Mutations in an antibody Fv modelled against an MHC class I heavy chain

The starting design was an antibody Fv placed against a protein annotated as an MHC class I heavy chain from Roseobacteraceae, possibly a single domain of it. All structures and binding outcomes were computed rather than measured.

Target sequence: MSAEWINIQIMECEDVVGRAVTVFRQSDGTHQRYVLGNGRKVEANADGTFVIPESATELRVMGI

Starting design: VH: EVQLLESGGGLVQPGGSLRLSCAASGFTFSKYGMSWVRQAPGKGLELVSDIKLKLLNYATYYSDSVKDRFTISRDDSKNTLYLQMNSLRAEDTAVYYCTVIKGWYFDYWGQGTLVTVSS VL: DIQLTQSPSSLSASVGDRVTITCRASQSGSGSNRNPVHWYQQKPGKAPKLLIYRVSNLESGVPSRFSGSGSGTDFTLTISSLQPEDFATYYCQHNQGNKFTFGGGTKVEIK

In silico complex, binder last:
Amino acid sequence: MSAEWINIQIMECEDVVGRAVTVFRQSDGTHQRYVLGNGRKVEANADGTFVIPESATELRVMGI
Amino acid sequence: EVQLLESGGGLVQPGGSLRLSCAASGFTFSKYGMSWVRQAPGKGLELVSDIKLKLLNYATYYSDSVKDRFTISRDDSKNTLYLQMNSLRAEDTAVYYCTVIKGWYFDYWGQGTLVTVSS
Amino acid sequence: DIQLTQSPSSLSASVGDRVTITCRASQSGSGSNRNPVHWYQQKPGKAPKLLIYRVSNLESGVPSRFSGSGSGTDFTLTISSLQPEDFATYYCQHNQGNKFTFGGGTKVEIK
Repeated sequence: MSAEWINIQIMECEDVVGRAVTVFRQSDGTHQRYVLGNGRKVEANADGTFVIPESATELRVMGI
Repeated sequence: EVQLLESGGGLVQPGGSLRLSCAASGFTFSKYGMSWVRQAPGKGLELVSDIKLKLLNYATYYSDSVKDRFTISRDDSKNTLYLQMNSLRAEDTAVYYCTVIKGWYFDYWGQGTLVTVSS
Repeated sequence: DIQLTQSPSSLSASVGDRVTITCRASQSGSGSNRNPVHWYQQKPGKAPKLLIYRVSNLESGVPSRFSGSGSGTDFTLTISSLQPEDFATYYCQHNQGNKFTFGGGTKVEIK
């Protein structure tokens, strides 16, 4: 049985030029992480903003 | 129609405290980040603090000039934003605006409430 | 940190004139070349009001005589035919990471 990550929150975000990006908060029962729809990593900042490390793309939540 | 109505400003001595409130209506308050922006008499605009949504654990930002003295908070059940201001100084004298954050800019602004810190 | 410099700091113009206000970012770090600016109008005694977001998009209800342009470190706000109600101070704003930064403002007076 493989480890399973489930979506516990879906956040509609926007980059600086207005492009929509969906960020998923996931849990495996013990840990949490943030990812894009394709599974690529997203990092949360302490102030609740996000960055996509691979492209240095800054994201802010637009509301849900 | 979006409305933001600030209150709680007034005259206070240095070292004193004030609590500002901003009553919001006309939009889904809990879906937006909120902020306080201030403007000293005859001066420009300065971000004071902002607060994120519940799903972001109400994460906050404070400018260096107010950090550890001011506390931003929100009550989503009352559609109200707050700013607790402690240890006030003369340089805190300003009009304080309540604003709605839409991603990267300030979409709506209240009329402002004046805070005067003077001996 | 990136500062925003607006120029001129003030100007006087006649009704019907074309007015151009500039906003310049102090450095060209990778984020600064891609971070658009937003523009606000503040009439005397009133709160600021959003005019233009993401460089060139007019907020709802903003007259078409207002336009914005620019890229990189240099951005402009243009009023194509100045009207008496355009007497105001104009501010630019951008973000660097988690910081919202305002320009110093440009005061526009009508002769």

Numbering runs sequentially along each chain, not by an antibody scheme. Binder residues carry VH or VL, and all others belong to the target.

In CDR-H3, VH Trp104 lay across Glu14 to Val16 and Glu58 to Arg60. CDR-H2 reached Gln9, Met11, Asp47, Gly48, Phe50 and Val61, while VH Lys31 rested on Ile64. The VL loops met Glu14, Val16 to Gly18, Asp47, Glu58 and Arg60. Each candidate was made from, and compared with, the best design so far, called the baseline.

Candidate 1. Against the baseline, VH Leu56→Val won on predicted affinity by a wide margin. Both side chains packed against Gly48, Phe50 and Val61, but with valine, VH Lys31 gained contact with Gly63, including a hydrogen bond between backbones. The shorter side chain may have let the binder settle closer while still covering this nonpolar patch. The mutation was carried forward.

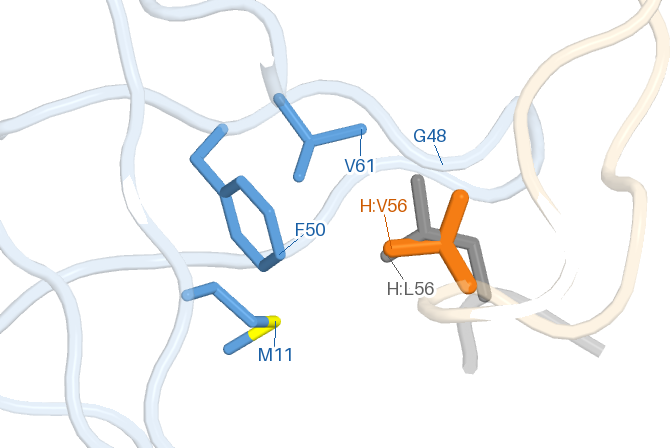
VH Leu56→Val, with the old side chain in gray, the new one in orange and target Met11, Gly48, Phe50 and Val61 in blue. Here and below, any dashes link polar atoms that lie close in one sampled model; the discussion ignores those that don't recur across predictions.

Candidate 2. VH Lys52→Ala was predicted to make the binder much less potent at binding than the baseline. The lysine had hydrogen-bonded to the Asp47 backbone, despite lying near the positive Arg60. Alanine has no side-chain donor to replace that bond, a plausible cause, although the candidate had no reliable pose to inspect.

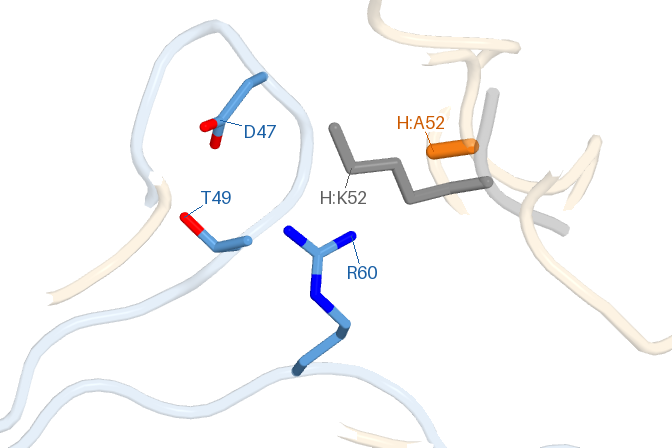
VH Lys52→Ala with Asp47, Thr49 and Arg60.

Candidate 3. VL Pro36→Trp was a large loss for predicted binding. The proline, in CDR-L1, had packed against Val16, and the mutant could not be placed with confidence. The bulky indole may not have fitted, or the loop may have needed proline's rigidity.

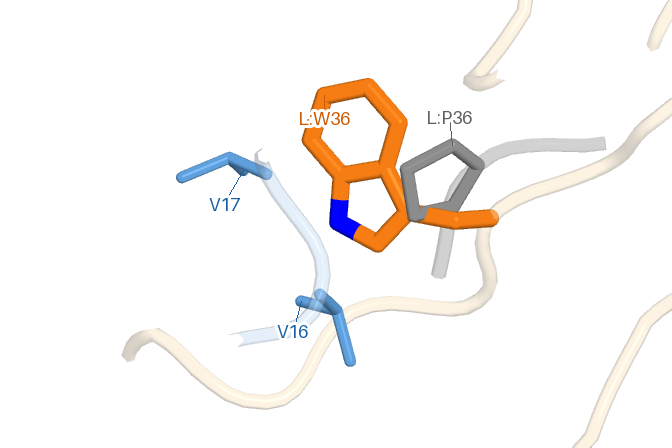
VL Pro36→Trp with Val16 and Val17.

Candidate 4. The VH Gly103→Glu candidate lost heavily to the baseline on computed affinity. This CDR-H3 glycine had only grazed Glu14, Arg60 and Met62, and no dependable pose emerged with glutamate. Crowding, repulsion from Glu14 or loss of a backbone shape suited to glycine could each have contributed.

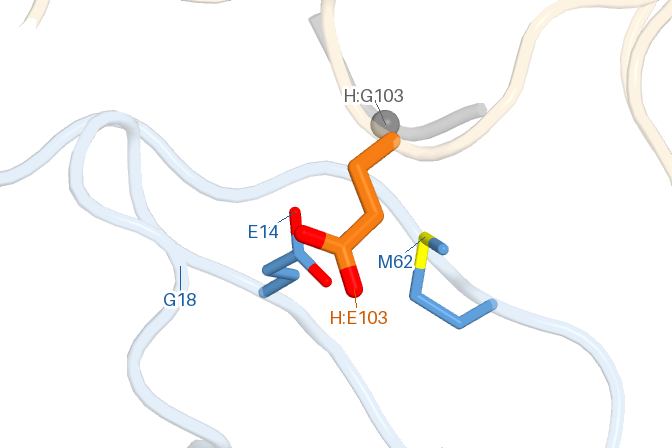
VH Gly103→Glu laid onto the baseline pose, with Glu14, Gly18 and Met62.

Candidate 5. In the model, VL Gln96→Arg made the binder more potent at binding than the baseline. The glutamine, in CDR-L3, had made no persistent target contact, and the arginine only brushed Glu58. Attraction to that acidic residue may have helped, although no salt bridge appeared. The mutation joined the baseline.

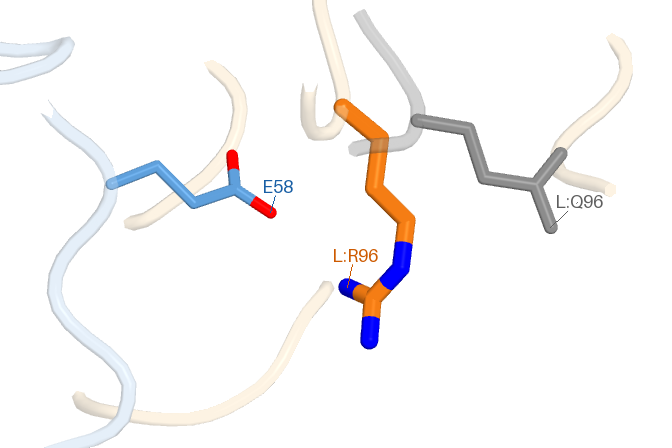
VL Gln96→Arg with Glu58.

Candidate 6. VL Asn33→Arg was predicted to be roughly binding-neutral. Neither side chain held a contact with the target from this CDR-L1 position, so the added charge apparently had no partner. The asparagine was kept.

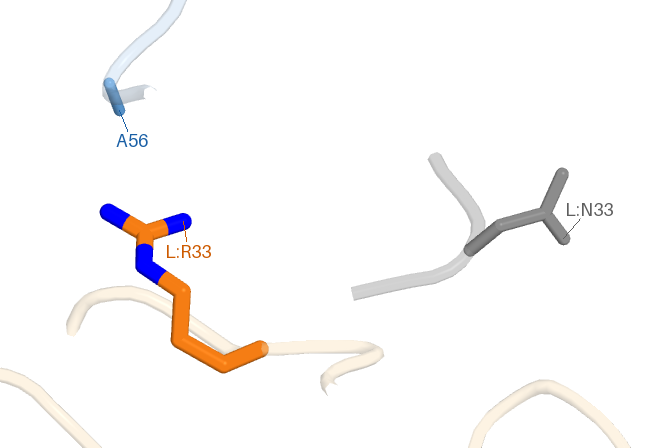
VL Asn33→Arg with Ala56, the old binder laid onto the new pose.

Candidate 7. Against the baseline, VH Leu53→Ile lost on modelled affinity. Leucine had packed against Val61, whereas isoleucine, which branches nearer the backbone, scarcely reached it. The backbone bond between VH Lys31 and Gly63 also disappeared. New packing by VH Tyr32 on Gly63 and Ile64, and by VH Lys102 on Ile64, apparently did not compensate.

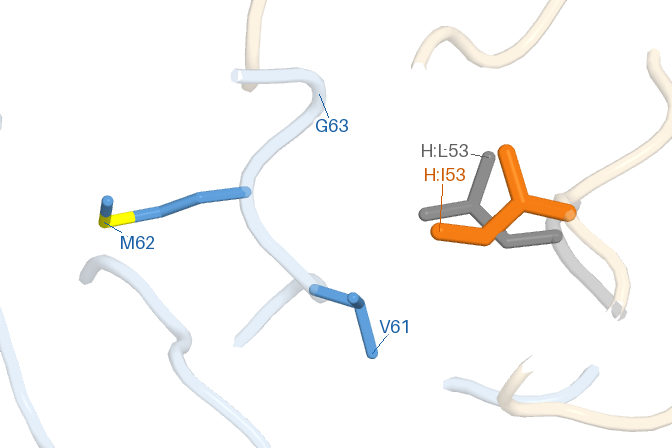
VH Leu53→Ile with Val61, Met62 and Gly63.

Candidate 8. VH Lys52→Arg was expected to leave the binder far less potent at binding than the baseline. Arginine kept the bond to the Asp47 backbone and added packing on Asp47 and Gly48, while VL Pro36 lost a contact with Val17. These changes hardly explained so large a drop, though the bulkier cation may have been harder to accommodate beside Arg60. With alanine also disfavored, the site seemed to need lysine's particular size as well as its hydrogen bond.

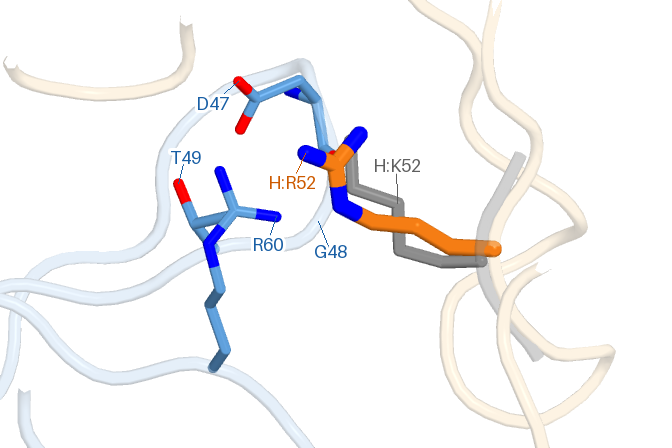
VH Lys52→Arg with Asp47, Gly48, Thr49 and Arg60.

Candidate 9. VL Arg54→Tyr was about neutral for computed binding. In CDR-L2, a salt bridge to Glu14 became a hydrogen bond, and packing spread from Val17 and Gly18 to include Glu14 and Val16. Elsewhere, VH Lys52 and VH Ile101 gained contact with Arg60, and VH Lys102 with Met62, while VH Trp104 lost packing on Asp15 and VL Phe100 on Arg60. The exchanges appeared to cancel, and arginine stayed.

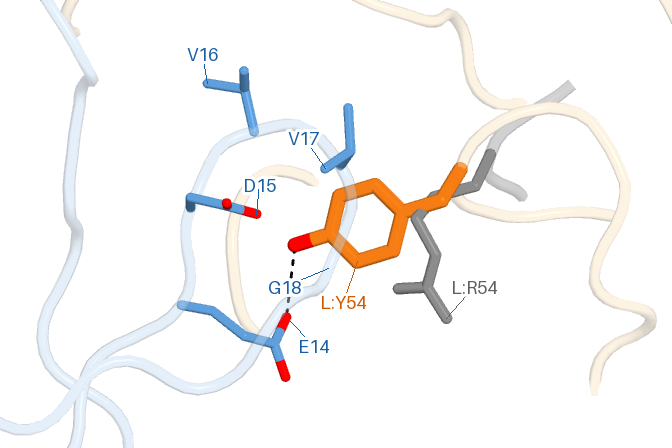
VL Arg54→Tyr with Glu14, Asp15, Val16, Val17 and Gly18.

Candidate 10. The VH Ala59→Ser candidate fell behind the baseline on predicted affinity. Both residues packed against Asp47 from CDR-H2, so the contacts did not explain the decline. The hydroxyl may have given up water without gaining a hydrogen bond to the target.

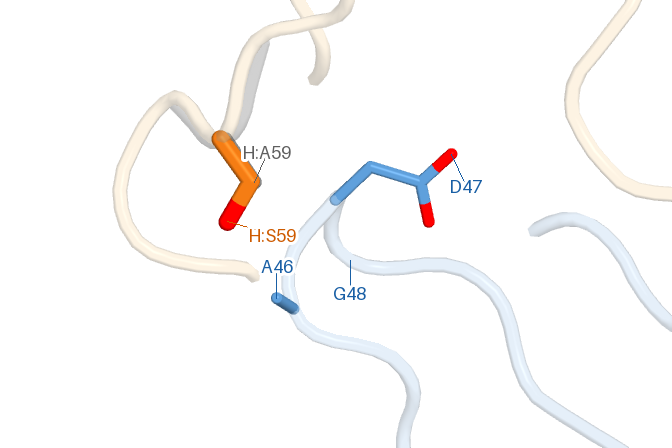
VH Ala59→Ser with Ala46, Asp47 and Gly48.

Candidate 11. Relative to the baseline, VH Trp104→Ala was predicted to make the binder much less potent at binding. The tryptophan had hydrogen-bonded to the backbones of Glu14 and Asp15 and packed against Asp15, Val16, Glu58, Leu59 and Arg60. With alanine, the pose became uncertain, consistent with the loss of an anchor spanning two stretches of the target.

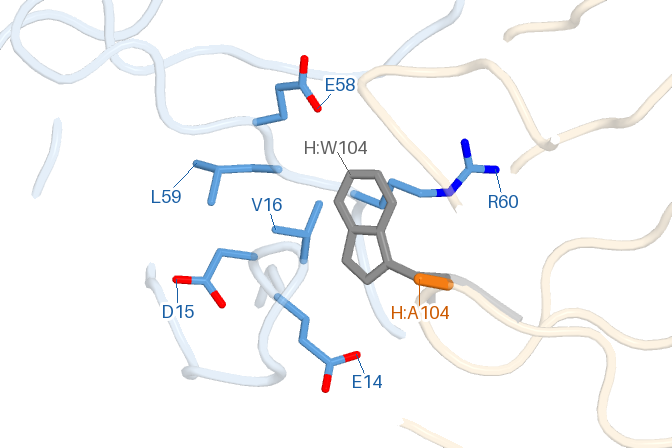
VH Trp104→Ala laid onto the baseline pose, with Glu14, Asp15, Val16, Glu58, Leu59 and Arg60.

Candidate 12. VH Ala59→Pro was a large loss for modelled binding. Proline still packed on Asp47, and VH Tyr32 gained contact with Gly63. However, VH Lys52 lost its bond to Asp47, VH Val56 its packing on Phe50, and VH Lys31 its backbone bond to Gly63. The constrained ring probably distorted CDR-H2, and alanine remained preferred over both replacements.

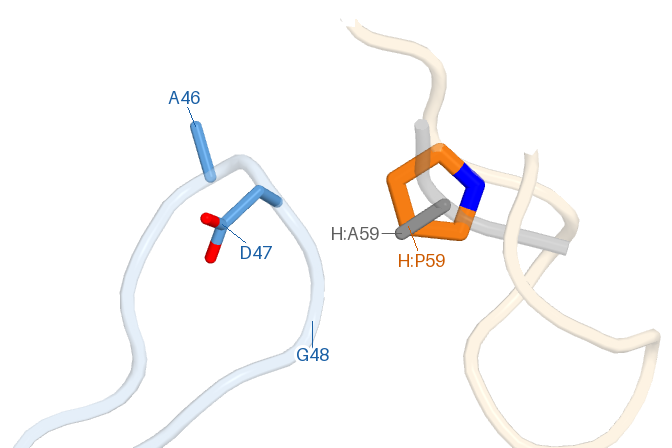
VH Ala59→Pro with Ala46, Asp47 and Gly48.

Candidate 13. Against the baseline, VH Leu53→Asn lost on computed affinity. The polar side chain packed against Ile64 instead of Val61, and the bond between VH Lys31 and Gly63 was again absent. Since isoleucine had also weakened the Val61 contact, leucine's shape probably mattered along with its hydrophobicity.

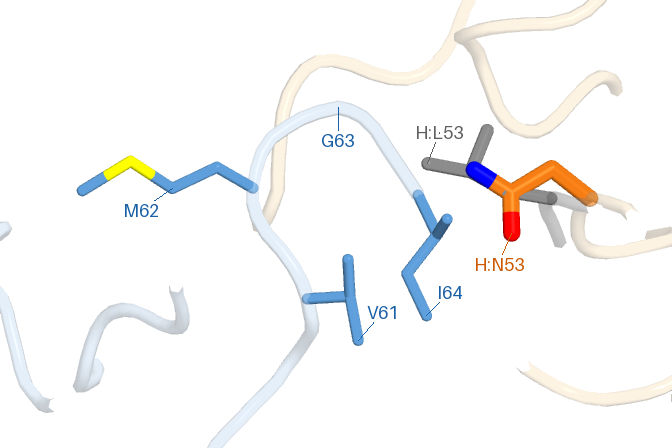
VH Leu53→Asn with Val61, Met62, Gly63 and Ile64.

Candidate 14. VH Asn57→Phe was predicted to make the binder more potent at binding than the baseline. Asparagine had made no lasting target contact, whereas phenylalanine packed against Arg25, and the backbone of VH Leu55 switched its hydrogen bond from Gln9 to Arg25. Aromatic rings pair well with arginine's flat, charged end, which may account for the gain. The mutation was carried forward.

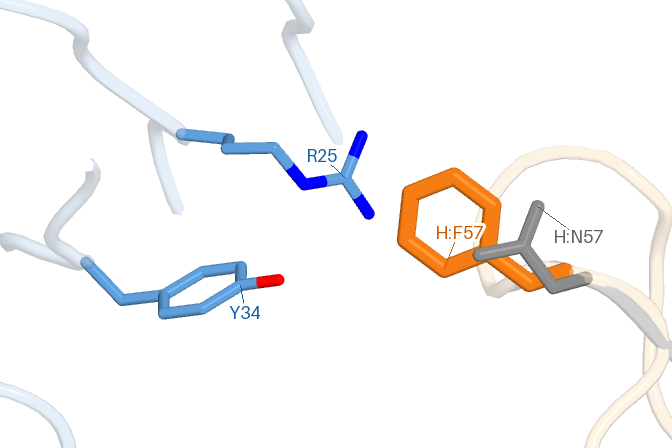
VH Asn57→Phe with Arg25 and Tyr34.

Candidate 15. VL Asn33→Arg, repeated on the updated baseline, was again about neutral for predicted binding. The asparagine had no stable target contact, and the arginine now skimmed Ala56, which offered no complementary charge. The mutation was not retained.

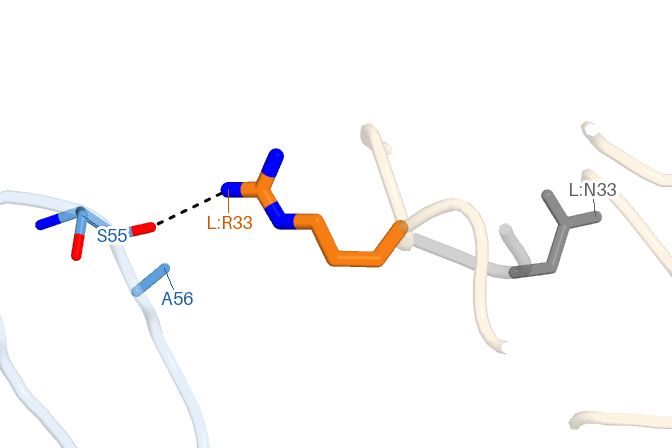
VL Asn33→Arg with Ser55 and Ala56, the old binder laid onto the new pose.

The best design overall was candidate 14, carrying VH Leu56→Val + VH Asn57→Phe + VL Gln96→Arg. Its interface was modelled with confidence, and its predicted binding was far stronger than that of the starting design.

Final design: VH: EVQLLESGGGLVQPGGSLRLSCAASGFTFSKYGMSWVRQAPGKGLELVSDIKLKLVFYATYYSDSVKDRFTISRDDSKNTLYLQMNSLRAEDTAVYYCTVIKGWYFDYWGQGTLVTVSS VL: DIQLTQSPSSLSASVGDRVTITCRASQSGSGSNRNPVHWYQQKPGKAPKLLIYRVSNLESGVPSRFSGSGSGTDFTLTISSLQPEDFATYYCQHNRGNKFTFGGGTKVEIK

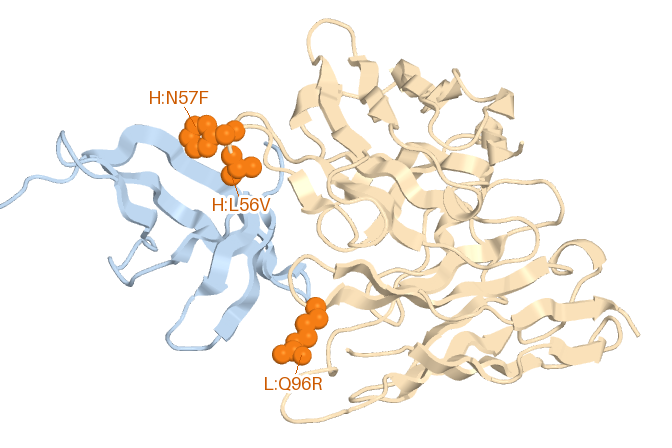
The final complex, with the target in pale blue, the binder in pale orange and side chains that differ from the start as orange spheres.

Against this target, the predictions favored a large aromatic anchor, VH Trp104, between Glu14 to Val16 and Glu58 to Arg60, with glycine beside it at VH 103 and proline at VL 36 against Val16. In the final model, Arg60 also formed a salt bridge with VH Asp50, bonded to the VH Gly103 backbone and packed against VL Phe100. Around Asp47, they favored lysine at VH 52 and a small, nonpolar alanine at VH 59.

The patch of Gly48, Phe50 and Val61 was best served by hydrophobic side chains of particular shapes, valine at VH 56 and leucine at VH 53, a pairing that accompanied the backbone bond from VH Lys31 to Gly63. An aromatic ring at VH 57 facing Arg25 and an arginine at VL 96 near Glu58 were also preferred. VL 33 and VL 54 tolerated the replacements tried, without benefit. The predictions argued against shrinking VH Trp104, putting alanine or arginine at VH 52, replacing VH Leu53 with isoleucine or asparagine, and introducing glutamate at VH 103, tryptophan at VL 36, or serine or proline at VH 59.